A nanobody against a Bacillus carrier domain-containing protein

Target sequence: MSTLKTVKENLIQSVIASVLAVISEKGLKPVEELKIDGSPVEYAGDVGMFISALIELHDIFELNFEIDLNEVGTKFLTIESLVEYFMIRIVDEKI

Starting nanobody sequence: DVQLVESGGGLVQPGGSLRLSCAASESLSSIKLMAWYRQGPGEQRELVAVITRSGITFYADSVKGRFTISRDNAKNMVYLLMSNLRPEDTAVYYCNRNVLAPWGQGTQVTVSS

Here is the predicted structure of the unmutated complex.
């Protein structure tokens, strides 16, 4: 297994955990109730709380916030899509 | 950036307990997320637990129910209470605020019969 593949595997675990923990915190919903195919906007409670979660996650991963706020409510239909977004951003910009 | 120092590791029998400590060089109240990771012999580093500033926690399936992450913002400390330890928990344990920040030296935990 290549060193790059190993780094990506460790990274995805961290990204998943961070996303779930922050969304859980904003929506006041136990982490155990969050499903990978569920809506992060619904889990966060509303679009405003979800934007707050997005800003916080970008800060956690040291990324500039560049998402069009007019698209936020429809850009991430699932927790999985949110995780994939951060994985791509981190790999492209930090690794 | 924030410096983090792990301590509390040691040699313990299976079924035993240990509490790991992570001392932060800066106020934890400004750090939104803290985590514990571990790396076993010949293995890749893996996430163990996460705790948010407000105390929301997440655990890897392999440690859920046996480990407890906590933070004391007044003391700038993060802890990992490990119970019912197994040989497969043998690893160097690291705390970090995210996977991208520099890693400390870690603290060795050895579970041996």
């Amino acid at each position: 297994m290549s060193t790059l593949k190993t780094v990506k595997e460790n990274l995805i675990q961290s990204v998943i955990a961070s996303v779930l923990a922050v969304i859980s915190e904003k929506g006041l919903k136990p982490v155990e109730e969050l499903k990978i195919d569920g809506s992060p906007v619904e889990y966060a409670g509303d679009v405003g709380m979800f934007i707050s979660a997005l800003i916080e996650l970008h800060d956690i991963f040291e990324l500039n916030f560049e998402i069009d706020l007019n698209e936020v409510g429809t850009k991430f239909l699932t927790i999985e899509s949110l995780v994939e977004y951060f994985m791509i951003r981190i790999v492209d910009e930090k690794i | 950036d924030v410096q983090l120092v792990e301590s509390g590791g040691g040699l313990v029998q299976p079924g035993g307990s240990l509490r790991l400590s992570c001392a932060a060089s800066e106020s934890l109240s400004s750090i939104k997320l803290m985590a514990w990771y571990r790396q076993g012999p010949g293995e890749q580093r893996e996430l163990v637990a996460v705790i948010t500033r407000s105390g929301i926690t997440f655990y890897a399936d392999s440690v859920k129910g046996r480990f407890t992450i906590s933070r004391d913002n007044a003391k700038n400390m993060v802890y990992l209470l490990m119970s019912n330890l197994r040989p497969e928990d043998t690893a160097v344990y690291y705390c970090n605020r995210n996977v991208l920040a520099p890693w400390g030296q870690g603290t060795q935990v050895t579970v041996s019969s």

The site on this Bacillus carrier domain-containing protein is mostly helical. It includes a small-residue and nonpolar patch at Ala17, Leu20, Ala21 and Val31, polar Ser14, acidic Glu25, Glu56, Asp59 and Glu62, and a region around Ile60, Phe61, Ile90 and Lys94. Numbering is sequential along each chain, without an antibody scheme. All structures and binding outcomes here are computed predictions, not measurements. Every replacement is in the nanobody, and each variant is compared with the parent sequence, the best design up to that point.

Ile56Lys/Phe58Leu alters CDR2, where Ile56 rests against target Glu25 and Phe58 covers target Ala17, Leu20 and Val31. The variant is predicted to bind much more weakly. No reliable complex emerges. A smaller side chain over the nonpolar patch or a new charge beside it could be responsible, but the two are not separated.

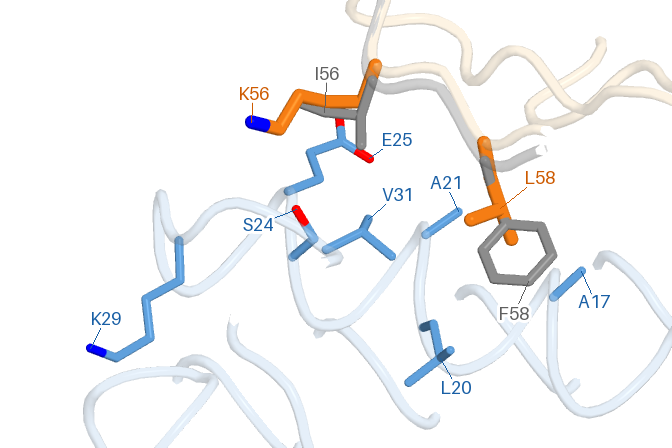
Ile56Lys/Phe58Leu near target Ala17, Leu20, Glu25 and Val31, with old side chains gray, new ones orange and target residues blue. In every panel, a dashed line is a polar contact in that particular model; the description keeps to bonds found in a majority of the models.

Val99Glu puts an acid in CDR3, where valine contacts target Leu11 and Ser14. Predicted binding is far weaker, and the model cannot place the nanobody with confidence. In this parent, trading a nonpolar contact for a charge near Leu11 may be costly.

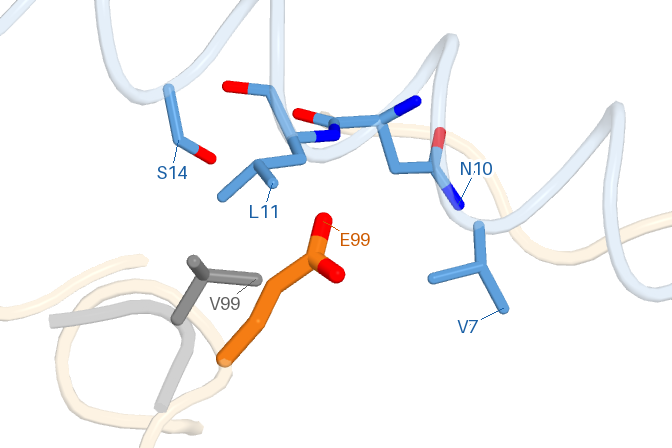
Val99Glu with target Val7, Asn10, Leu11 and Ser14.

Val50Phe/Arg53Lys changes two CDR2 residues at the edge of contact: Val50 grazes target Ala17 and Ala21, and Arg53 grazes target Glu25 and Glu56. The pair is predicted to impair binding severely, leaving the docking uncertain. Lysine keeps the charge, so crowding by the rigid ring is a plausible but unisolated cause.

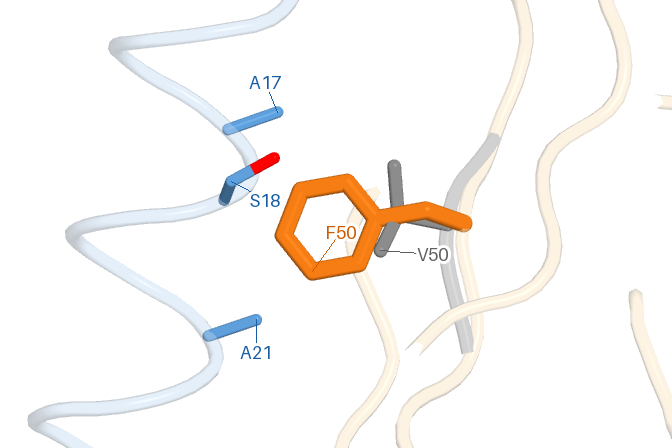
Val50Phe near target Ala17, Ser18 and Ala21, with the variant laid onto the parent's pose.

Val50Thr swaps a methyl for a hydroxyl on the side chain that lightly meets target Ala17 and Ala21. This is expected to be a weaker binder, with no dependable pose. The shape is nearly unchanged, which suggests that a polar group suits these alanines poorly.

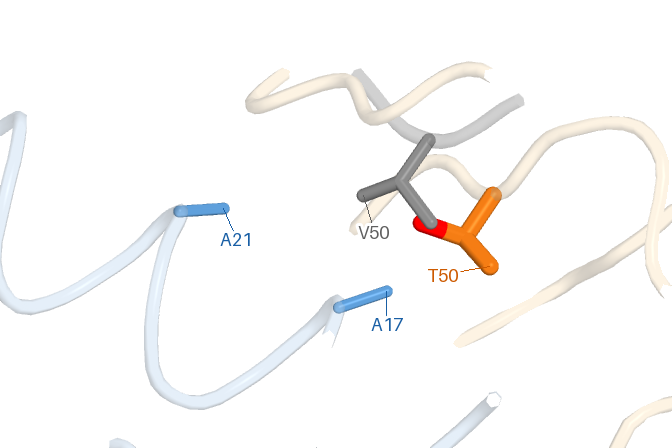
Val50Thr beside target Ala17 and Ala21.

Ser54Gly removes a CDR2 side chain from a residue that lies against target Glu25 and hydrogen-bonds to it through both side chain and backbone. The variant is predicted to bind more tightly and becomes the parent sequence. Only the backbone hydrogen bond remains. The contacts do not explain the gain, though glycine may let the loop turn with less strain.

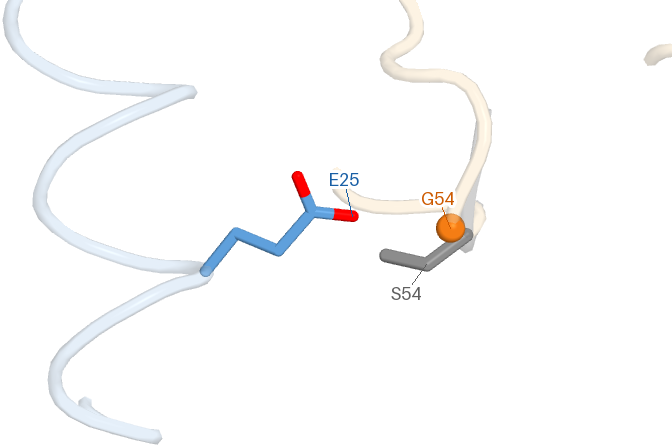
Ser54Gly beside target Glu25.

Val99Glu is now made in the Gly54 parent, where valine still meets target Leu11 and Ser14. It is predicted to bind far more weakly, again without a trustworthy complex. The glycine in CDR2 evidently does not offset this replacement.

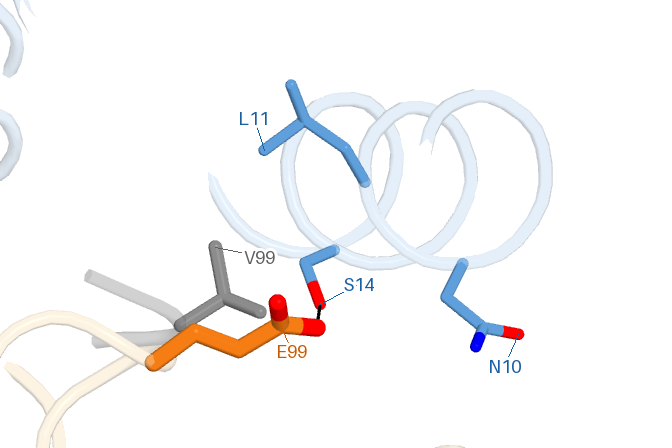
Val99Glu with target Asn10, Leu11 and Ser14.

Thr52Phe/Asn98His replaces two hydrogen-bonding residues. Thr52 in CDR2 sits against target Ala21 and Glu25 and bonds to the latter, while Asn98 in CDR3 bonds to the backbone of target Ile60. Predicted binding drops sharply, and no pose is convincing. Phenylalanine lacks the hydroxyl and histidine has a different geometry, so either bond may be lost.

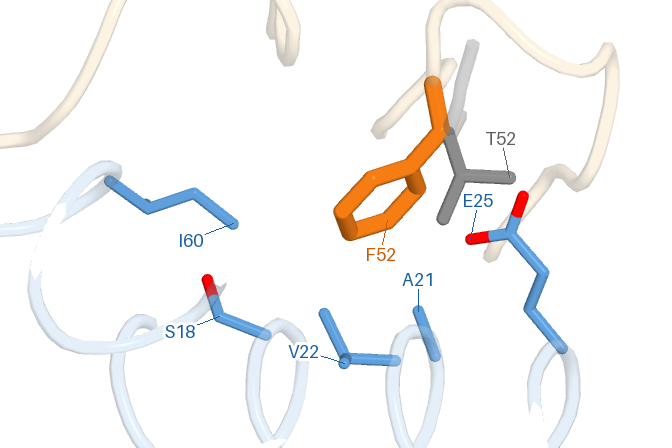
Thr52Phe near target Ser18, Ala21, Val22, Glu25 and Ile60.

Thr52Asp changes only the threonine that touches target Ala21 and bonds to Glu25. It is expected to be a much weaker binder, of uncertain placement. A likely reason is that aspartate turns a hydrogen-bond donor into a negative charge facing another.

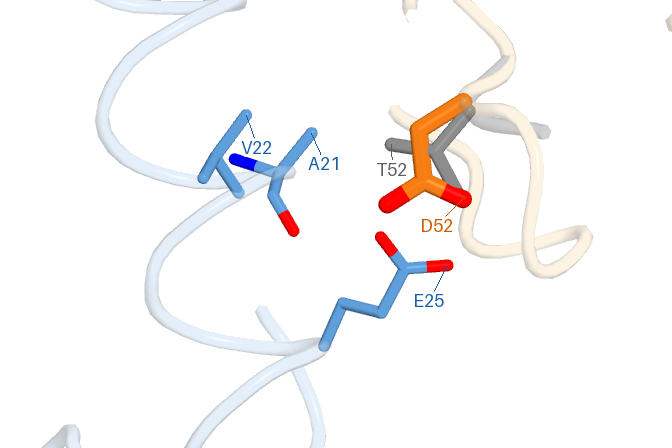
Thr52Asp near target Ala21, Val22 and Glu25, with the variant laid onto the parent's pose.

Thr52Asn puts a neutral amide at the same contact with target Ala21 and Glu25. The replacement is predicted to impair binding greatly, and the model settles on no firm arrangement. Asparagine can donate hydrogen bonds, so threonine's branched shape and methyl group probably matter too.

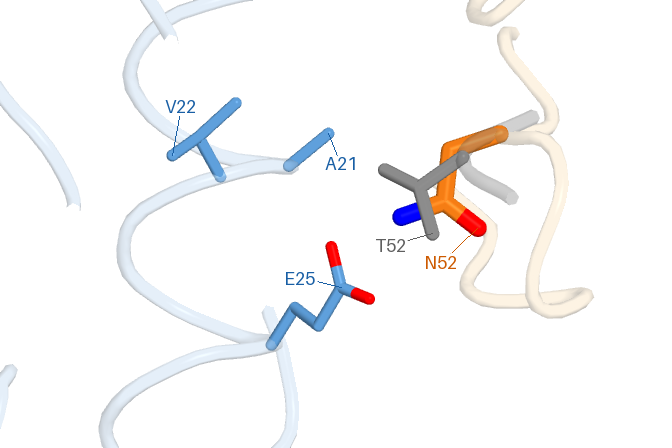
Thr52Asn with target Ala21, Val22 and Glu25.

Val99Ala/Leu100Arg changes neighboring CDR3 residues, Val99 against target Leu11 and Ser14, and Leu100 against target Phe61, Ile90 and Lys94. Predicted binding is much weaker, with no credible pose. Alanine offers less surface, and arginine would bring positive charge to a largely nonpolar spot beside a lysine; either could account for the loss.

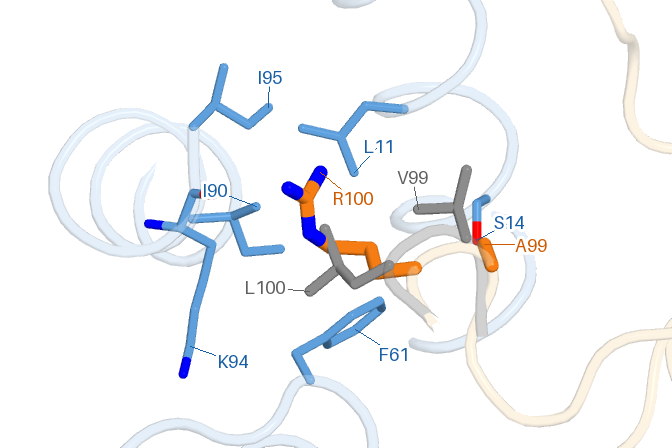
Val99Ala/Leu100Arg near target Leu11, Ser14, Phe61, Ile90 and Lys94, with the variant laid onto the parent's pose.

Arg53Glu/Phe58Leu reverses a charge that just reaches target Glu25 and shrinks the residue over target Ala17, Leu20 and Val31. The variant is predicted to bind more weakly. Both new residues keep those neighbors, but nanobody Lys32 loses contact with target Glu56, and Val50 with target Ala17. Leucine may fill the patch less well, or the new acid may repel Glu25.

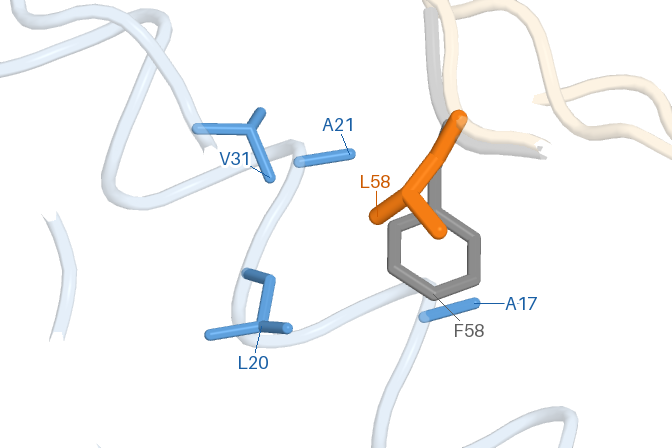
Phe58Leu over target Ala17, Leu20, Ala21 and Val31.

Ile56Val trims one carbon from the residue lying against target Ala21 and Glu25. Predicted binding is much stronger, and this becomes the parent sequence. Valine touches the same two residues, so the contacts leave the size of the gain unexplained. It may seat the loop more comfortably on the helix.

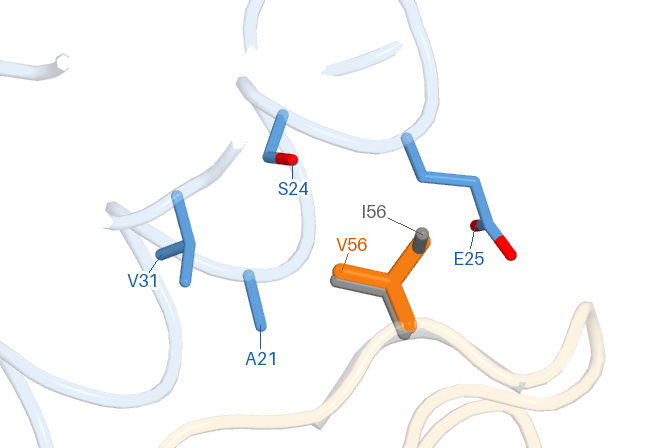
Ile56Val with target Ala21, Ser24, Glu25 and Val31.

Lys32Arg/Val50Met involves CDR1, where Lys32 contacts target Glu56 and Ile60 and forms a salt bridge with Asp59, and CDR2, where Val50 touches target Ala17. Predicted binding is about the same, so the parent stays. Arginine pairs with both acids, and methionine also reaches target Ser18. These additions may be offset in CDR3, where Asn98 loses a hydrogen bond to target Glu62 and Leu100 loses target Phe61.

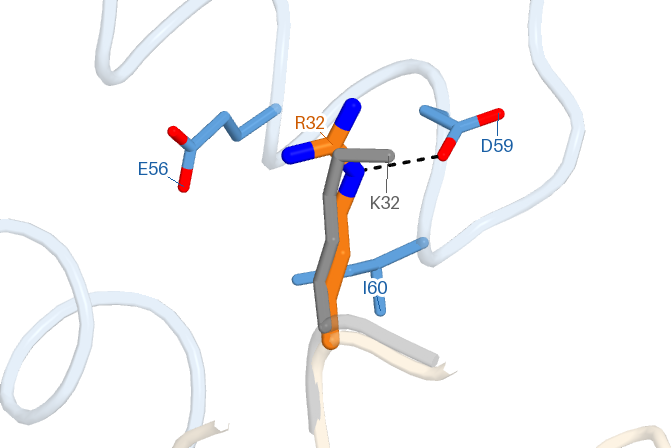
Lys32Arg with target Glu56, Asp59 and Ile60.

Lys32Arg/Gly54Tyr changes the lysine paired with target Asp59 and the glycine whose backbone bonds to target Glu25. The result is expected to be a far weaker binder. Arginine bridges only to Asp59, and tyrosine leans on Glu25 without the backbone bond. Thr52 loses its packing against Glu25, and the same two CDR3 contacts disappear. Since arginine was tolerated in the preceding variant, tyrosine disturbing the turn is the likelier cause.

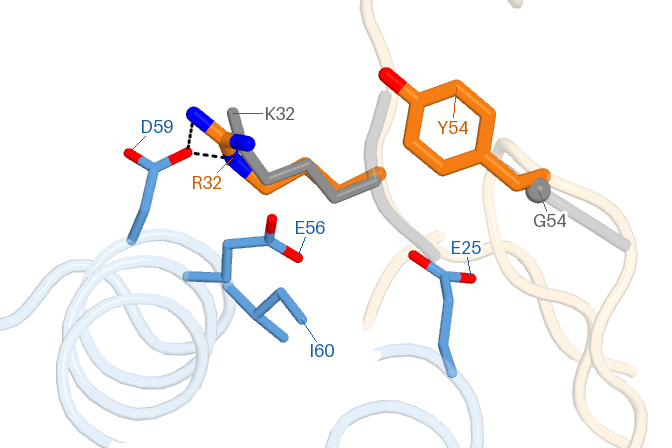
Lys32Arg/Gly54Tyr with target Glu25, Glu56, Asp59 and Ile60.

Lys32Arg/Val56Tyr combines the same CDR1 replacement, beside target Glu56, Asp59 and Ile60, with a ring in place of the valine on target Ala21 and Glu25. Binding is predicted to be essentially unchanged, and the parent is kept. Arginine bridges to both acids, while tyrosine leaves Ala21 and lies along target Ser24, Glu25 and Leu28. Asn98 loses its bond to target Glu62. Position 56 apparently has room for bulk, at least in this combination.

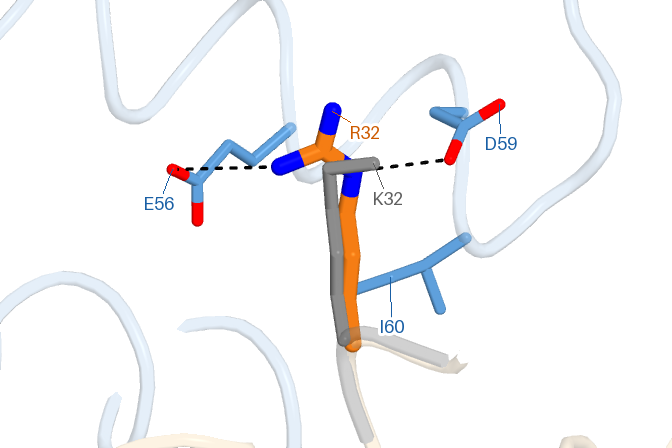
Lys32Arg beside target Glu56, Asp59 and Ile60.

Leu33Met/Leu100Tyr replaces a CDR1 leucine on target Ser18 and Ile60 and the CDR3 leucine on target Phe61, Ile90 and Lys94. The pair is predicted to impair binding. Both keep their partners, and tyrosine adds a hydrogen bond to the Phe61 backbone, but Thr52 no longer packs against target Glu25. Methionine's flexibility or the cost of burying a hydroxyl might outweigh the added bond.

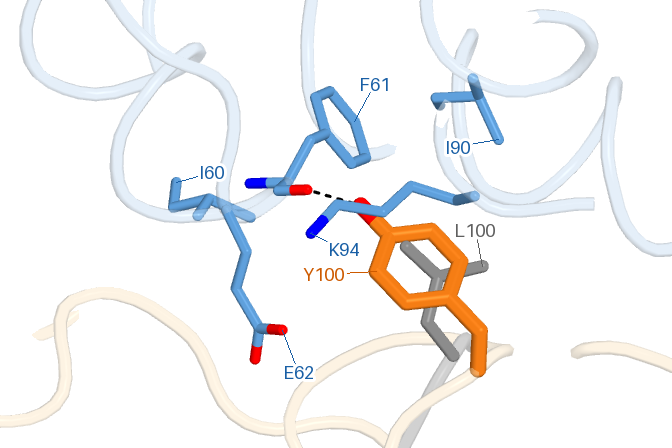
Leu100Tyr with target Ile60, Phe61, Glu62, Ile90 and Lys94.

Val99Glu/Leu100Phe changes Val99, which in this parent touches only target Ser14, and Leu100, which meets target Phe61, Ile90 and Lys94. The variant is predicted to bind more tightly and becomes the parent sequence. Glutamate hydrogen-bonds to Ser14, phenylalanine keeps all three of leucine's partners, and framework Gln44 gains contact with target Val7. Val99Glu alone was strongly unfavorable in earlier parents, so its effect seems to depend on context. The neighboring ring or the intervening Ile56Val may accommodate it, and neither new replacement can be credited alone.

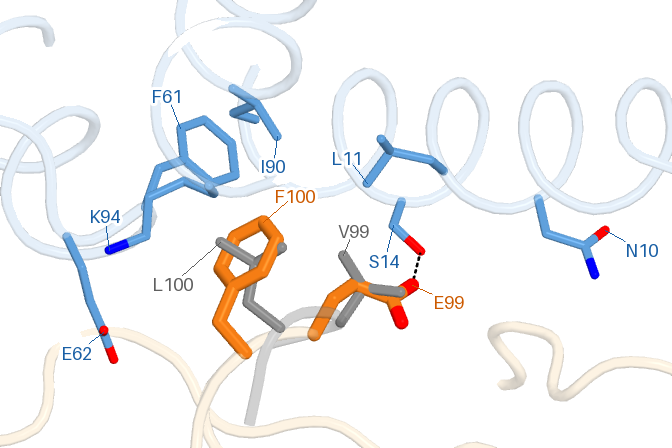
Val99Glu/Leu100Phe with target Leu11, Ser14, Phe61, Ile90 and Lys94.

Thr52Asn is made in this new parent, where threonine still contacts target Ala21 and bonds to Glu25. Predicted binding is much weaker. Asparagine hydrogen-bonds to Glu25 and the Ala21 backbone but lacks threonine's packing. Gly54 loses its backbone bond to Glu25, and Phe100 loses target Phe61. The close fit of threonine appears to be worth more than an additional polar contact.

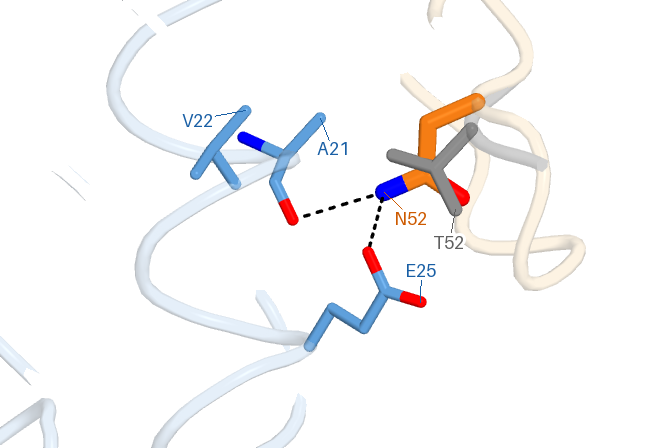
Thr52Asn against target Ala21, Val22 and Glu25.

Arg53Leu removes the charge from a residue that only brushes target Glu25. The variant is predicted to bind about as well as the parent, which is retained. Leucine is equally peripheral, and Glu99 gains a contact with target Leu11. Position 53 probably contributes little directly.

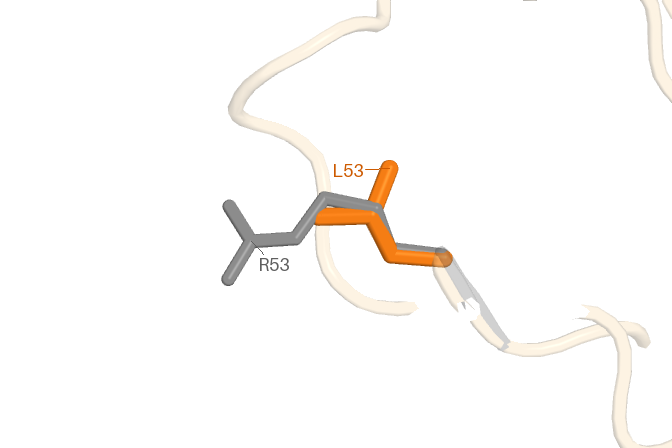
Arg53Leu, with no target residue close enough to be drawn.

The best design overall carries Ser54Gly/Ile56Val/Val99Glu/Leu100Phe. It has a confidently modelled interface and is predicted to bind much more tightly than the starting nanobody.

Final sequence: DVQLVESGGGLVQPGGSLRLSCAASESLSSIKLMAWYRQGPGEQRELVAVITRGGVTFYADSVKGRFTISRDNAKNMVYLLMSNLRPEDTAVYYCNRNEFAPWGQGTQVTVSS

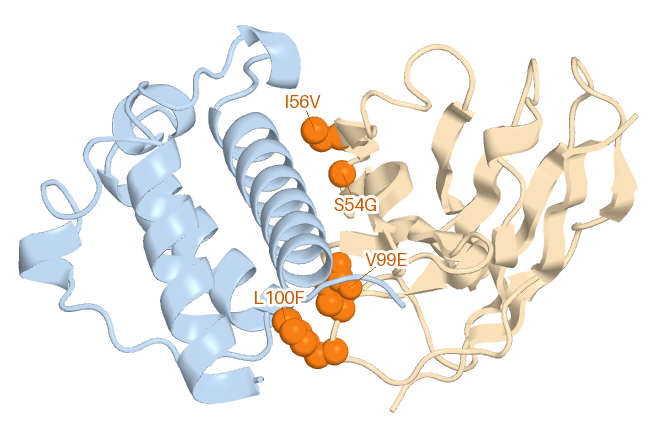
The whole final complex, with the target pale blue, the nanobody pale orange and side chains that differ from the start as orange spheres.

The predictions favor a closely fitted CDR2 on the target surface from Ala17 to Glu25. Nanobody Thr52 supplies both packing and a hydrogen bond to Glu25, and Gly54 adds a backbone bond. Valine is favored over isoleucine at 56, Phe58 covers target Ala17, Leu20 and Val31, and position 50 suits a nonpolar, nonaromatic side chain. Position 53 accepts leucine as readily as arginine.

In CDR3, the predictions favor a large hydrophobic residue at 100 against target Phe61, Ile90 and Lys94, with Glu99 bonding to target Ser14 in the context of Phe100 and Val56. Arg97 and Asn98 engage target Glu62, and Asn98 also holds the Ile60 backbone. In CDR1, lysine or arginine at 32 faces the acidic target Glu56 and Asp59, beside Leu33 on target Ile60. Framework Gln44 and Arg45 extend the interface to target Thr6, Val7 and Asn10.

The models argue against aspartate or asparagine at 52, threonine at 50, and Glu99 without its supporting context. On the less direct evidence of paired replacements, they also disfavor rings at 50, 52 and 54, leucine at 58 and arginine at 100. Extra salt bridges or hydrogen bonds bring no predicted gain in the variants that give up existing contacts elsewhere.